Reshaping a minibinder against a DinB family protein

The target is a DinB family protein from Lacibacter, or possibly one domain of it: MQQLTALLDQLTAEQYQQPSAYLSGSTIGQHTRHIIELYQCLLNGYDQQSVCYDDRKRDVRIETDILLAKDFLHDISCNISKENIDLQLTGTYDQTAKEQLHIATNYYRELLYNYEHSIHHMALIRVGIKEVSTAVVADDFGIASSTIRHREQCAQ

The starting design is a 90-residue minibinder: GFTDEMFEEILEEHRDLYEEQRERLRAIAESLDVDVDEALNMFDEHIFALFAVYYEPGKLTDESVRSIIRFALEHARDELEDKKREADAQ

The site centers on the target's helical residues H117, H120, H121 and L124, flanked by loops carrying S24, R56, R58 and G142 to A144. The binder meets it mainly with its second and third helices. Every structure and binding effect described here is predicted by computation, not measured. Each variant is compared with the working design, the best so far, and every substitution is in the binder.

What does K59A do in the loop between helices 2 and 3? Prediction: computed binding is essentially unchanged. Lysine packs against the target's I143 while alanine only grazes it, so that contact appears dispensable. K59 stays.

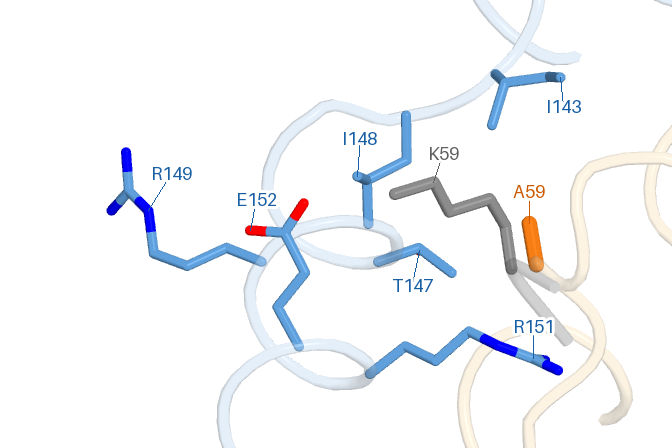
K59A near target I143 and T147, with the old side chain gray, the new one orange and target residues blue. Throughout, dashed lines are the polar contacts of just the one model drawn; the text goes by what most predictions agree on, which may be fewer bonds.

How do A49D, L50F and V53I in helix 2 fare with R85E in helix 3? Prediction: the variant ranks lower and is dropped. E85 forms a salt bridge with target R33, but D49 finds no steady partner. F50 trades target A123 for H120, and I53 moves from target I143 to V127. The binder also loses hydrogen bonds to target S24 and A144. A charge beside the nonpolar target residues L124 and V127 may be costly, though no substitution can be blamed alone.

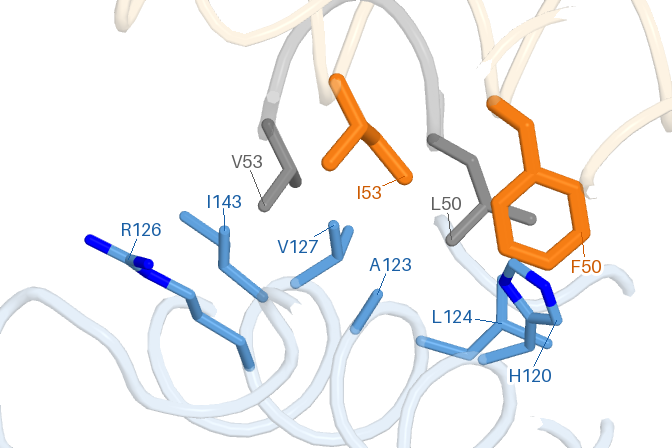
L50F and V53I with target H120, A123, L124, V127 and I143.

What about E45H in helix 2? Prediction: the ranking holds level. Glutamate hydrogen-bonds to target S24, whereas histidine bonds to the backbone of target Y22 and packs against Y22 and L23. One polar attachment seems to stand in for another, and E45 remains for now.

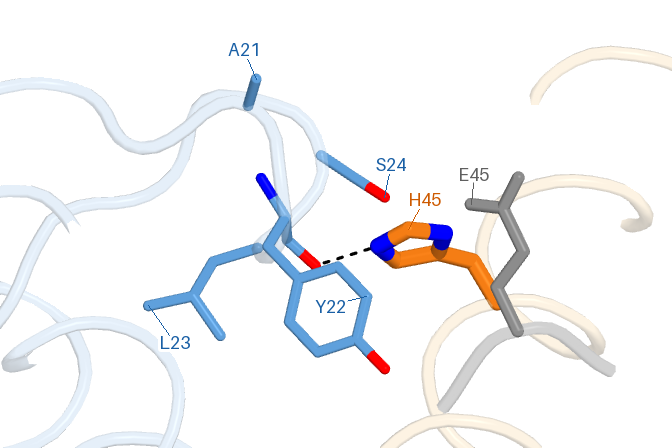
E45H beside target Y22, L23 and S24.

What happens with Y54S in helix 2 plus F71Q, H75T and D78E in helix 3? Prediction: computed binding goes down. The pose shifts, and S54 loses tyrosine's hold on the target's G142 to A144 loop. F71 lies across target H117, H120, H121 and L124, but Q71 keeps only H120, and T75 loses target H31. New hydrogen bonds from E78 to target H117 and H121 apparently cannot compensate, and the set is discarded.

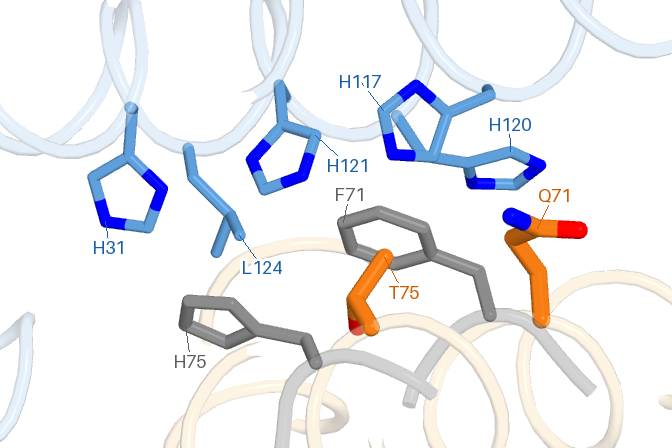
F71Q and H75T with target H31, H117, H120, H121 and L124.

Does P57A, in the loop after helix 2, make a difference? Prediction: the effect is neutral. Alanine packs against target I143, which proline only brushes, but binder V53 loses its contact with that residue, perhaps an even trade. P57 stays.

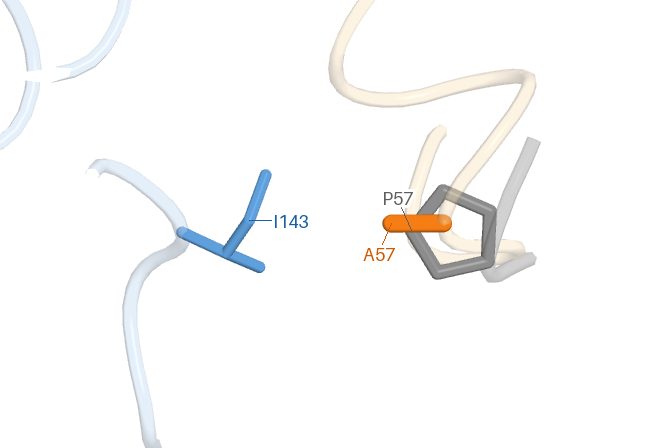
P57A next to target I143.

How does S64M in helix 3 fare? Prediction: the calculation favors it, and it joins the working design. Serine has no steady target contact, while the longer methionine just reaches target H120 and A144. Binder D82 also gains a salt bridge with target R58. Methionine may fill a little space or stabilize the helix, but such light contacts do not settle the reason.

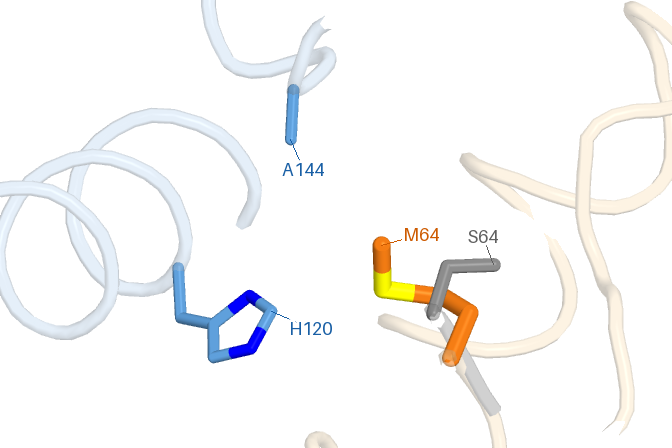
S64M near target H120 and A144.

What does P57A do with M64 in place? Prediction: it ranks about the same. Proline has no steady target contact here, and alanine packs against target I143 without an evident benefit. The working design is unchanged.

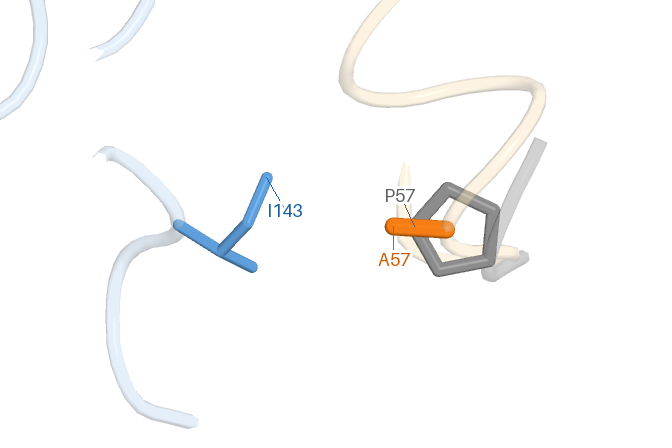
P57A and target I143.

What about E45L in helix 2? Prediction: the effect is negative, so E45 is kept. Leucine packs against target S24 but cannot hydrogen-bond to it, and the variant falls despite new contacts from binder K59 to target T147 and R151. Since histidine is tolerated here, the position seems to need a hydrogen bond more than a negative charge.

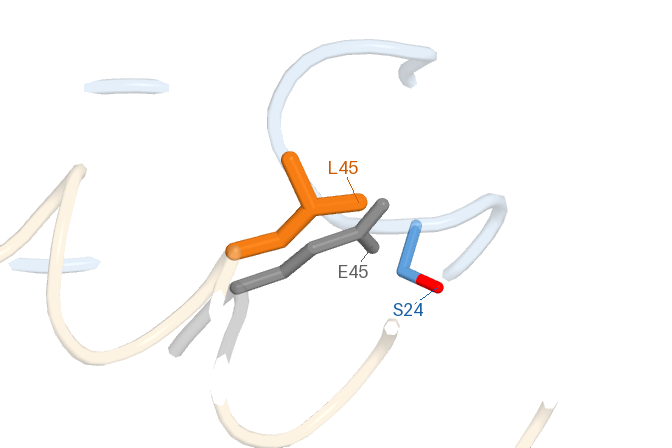
E45L beside target S24.

What does R85Y do near the end of helix 3? Prediction: computed binding drops, and arginine stays. R85 sits near the like-charged target R58, while tyrosine has no steady contact. Neighboring interactions rearrange: binder D82 gains a salt bridge with target R56, and binder R77 loses one with target D54. Removing an apparent repulsion is no guarantee of improvement.

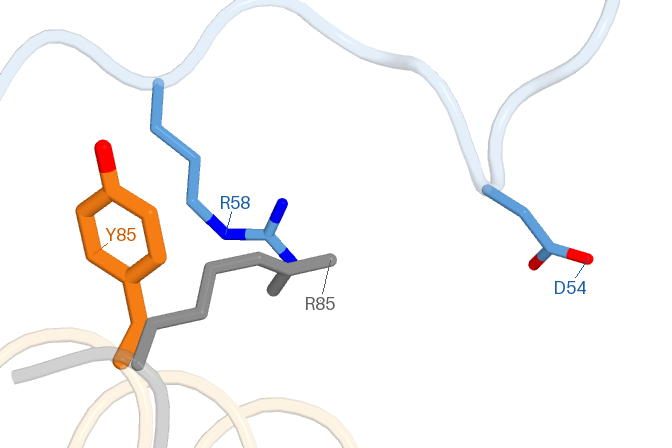
R85Y with target D54 and R58.

How does F71Y in helix 3 fare? Prediction: it ranks far lower and is rejected. Phenylalanine rests on target H117, H120, H121 and L124, but with tyrosine the complex cannot be placed reliably. The added hydroxyl may crowd a snug site or be buried without a partner.

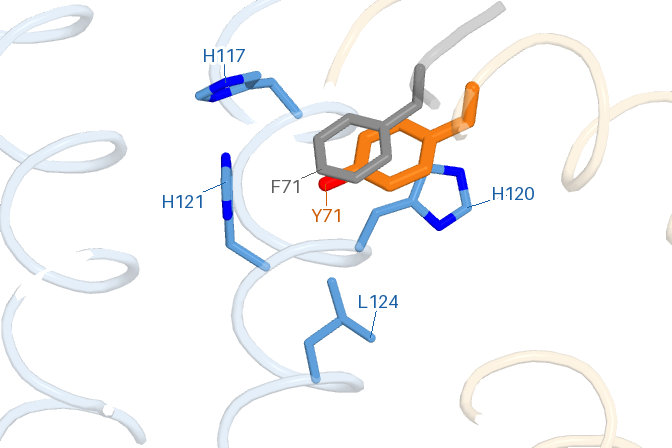
F71Y amid target H117, H120, H121 and L124.

What about L73K, also in helix 3? Prediction: the calculation disfavors it, so L73 remains. Neither side chain steadily touches the target, yet the binder loses hydrogen bonds to target Y113 and A144 and its salt bridge with target R58. The effect looks indirect, and leucine may support the binder's own fold.

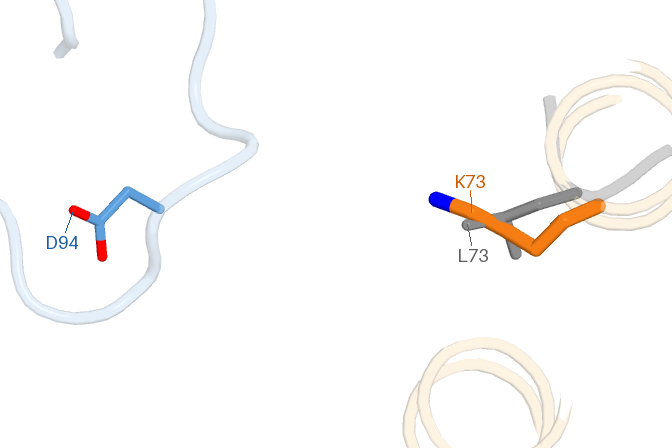
L73K with target D94.

What happens when I28V in helix 1 joins E45I, L50Q and Y54V in helix 2? Prediction: computed binding falls sharply, and none is kept. No dependable pose emerges. Isoleucine and valine cannot make the side-chain hydrogen bonds of binder E45 and Y54, and glutamine brings a polar group to where L50 packs on target A123 and L124. Any of these could contribute, as could I28V, although I28 has no steady target contact.

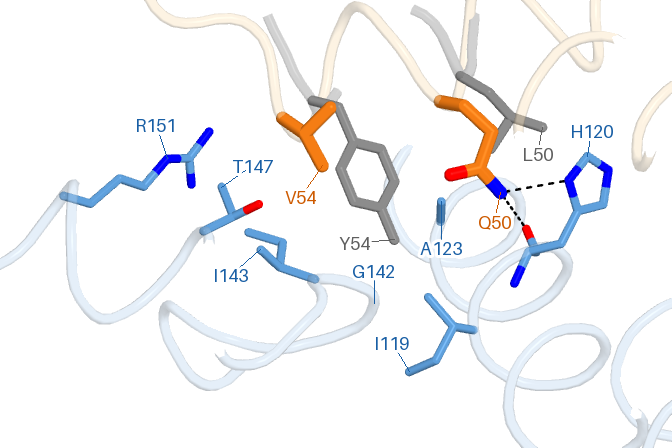
L50Q and Y54V with target H120, A123, G142 and I143.

What does F71V do in helix 3? Prediction: the effect is strongly negative, and F71 stays. Again the binder has no reliable placement. Valine is nonpolar but probably too short to cover target H117, H120, H121 and L124. Taken with the tyrosine result, this suggests that both size and a fully nonpolar ring matter.

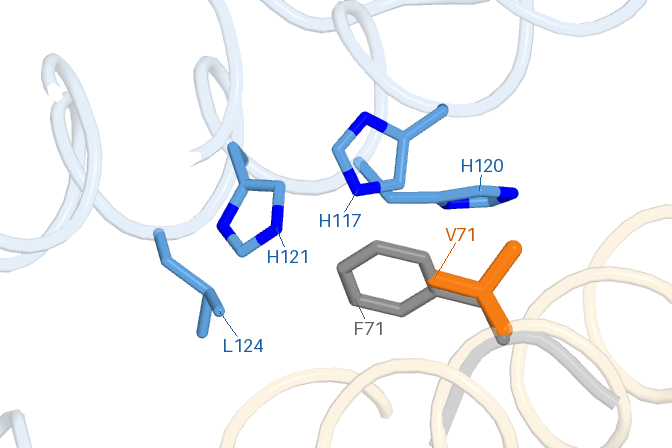
F71V amid target H117, H120, H121 and L124.

How does Y54Q in helix 2 fare? Prediction: it ranks far higher and becomes the working design. Glutamine keeps tyrosine's hydrogen bonds to the backbone of target G142 and A144 while giving up the packing on I143. Binder P57 takes over that packing, V53 settles on target A123, and D82 switches its salt bridge from target R58 to R33. A slim, flexible amide may reach the backbone with less crowding, where serine and valine would fall short.

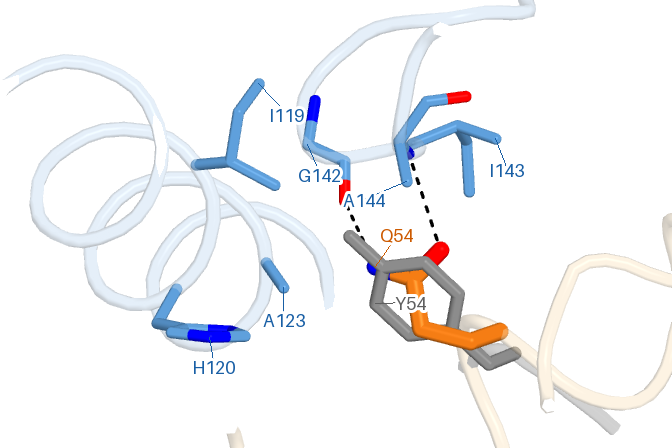
Y54Q with target A123, G142, I143 and A144.

Does H46T in helix 2 change anything? Prediction: computed binding stays about level. Threonine keeps histidine's packing against target L124 but loses its hydrogen bond to target S24, which therefore seems expendable. H46 is retained.

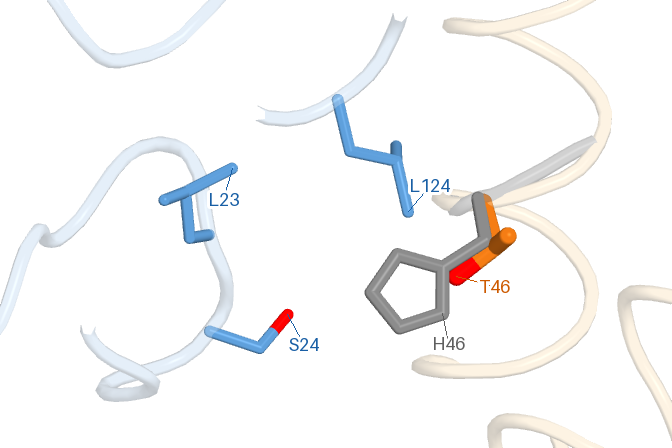
H46T with target L23, S24 and L124.

What about E45H and A49L in helix 2 together with E74D and H75N in helix 3? Prediction: computed binding goes up, and all are carried forward. L49 packs against target L124 and V127, which alanine hardly reaches. H45 bonds to the backbone of target Y22 in place of S24, D74 preserves the hydrogen bond to target Y113, and N75 touches target H121 more lightly than histidine does. Covering the nonpolar patch is a plausible source of the gain, since E45H alone is neutral on an earlier design, but A49L is never tested by itself.

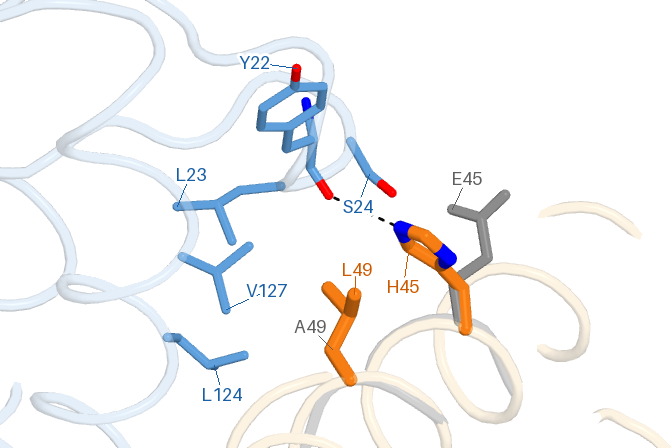
A49L and E45H with target Y22, L23, S24, L124 and V127.

What does S31N do in helix 1? Prediction: the calculation shows no clear preference. Serine has no steady target contact and asparagine only skims target Q95, probably too peripheral a contact to matter. S31 stays.

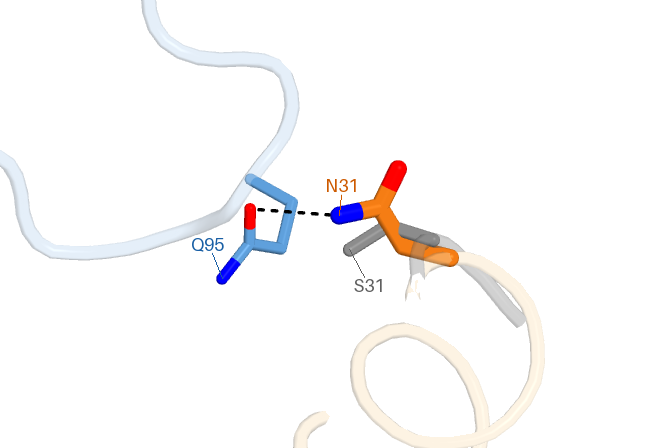
S31N near target Q95.

How does P57A fare in the current working design? Prediction: the effect is again neutral. Both side chains pack against target I143, and a new contact between binder I68 and target H120 brings no clear gain. Proline is kept.

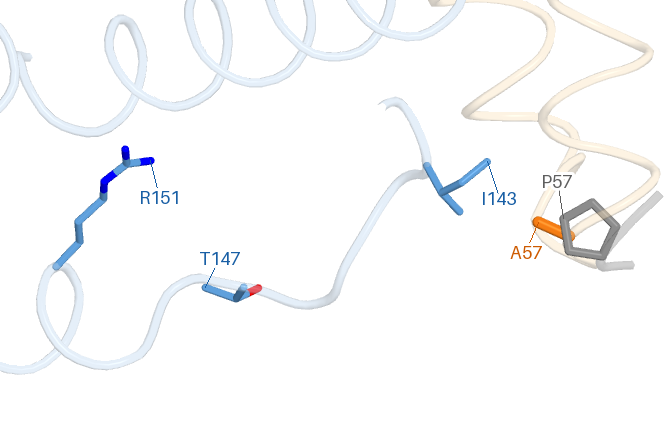
P57A with target I143, T147 and R151.

The best design overall carries E45H, A49L, Y54Q, S64M, E74D and H75N. It ranks far above the start, and its interface is predicted with confidence: GFTDEMFEEILEEHRDLYEEQRERLRAIAESLDVDVDEALNMFDHHIFLLFAVQYEPGKLTDEMVRSIIRFALDNARDELEDKKREADAQ

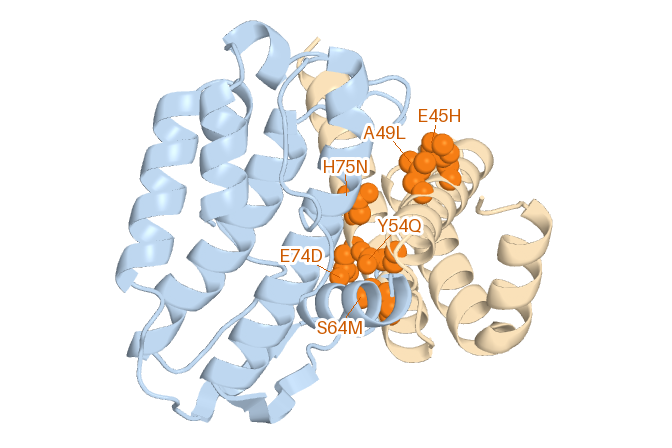
The final complex, with the target pale blue, the binder pale orange and side chains that differ from the start as orange spheres.

For this target, the predictions favor a nonpolar center with polar attachments around it. Binder position 71 wants phenylalanine against target H117, H120, H121 and L124, and leucines at 49 and 50 cover the neighboring target patch of A123, L124 and V127. Glutamine at 54, reaching the backbone of target G142, gives the clearest single gain. Methionine is favored over serine at 64, for less obvious reasons.

Around the edge, the favored design hydrogen-bonds through binder H45 to target Y22, S67 to target H120 and D74 to target Y113, while binder D78 and D82 pair with target R56 and R33. Binder positions 31, 46, 57 and 59 tolerate the substitutions tried. The predictions argue against tyrosine or valine at 71, leucine at 45, lysine at 73 and tyrosine at 85. Less firmly, because they appear only in combinations, they also discourage short side chains at 54 and charged or polar ones at 49 and 50.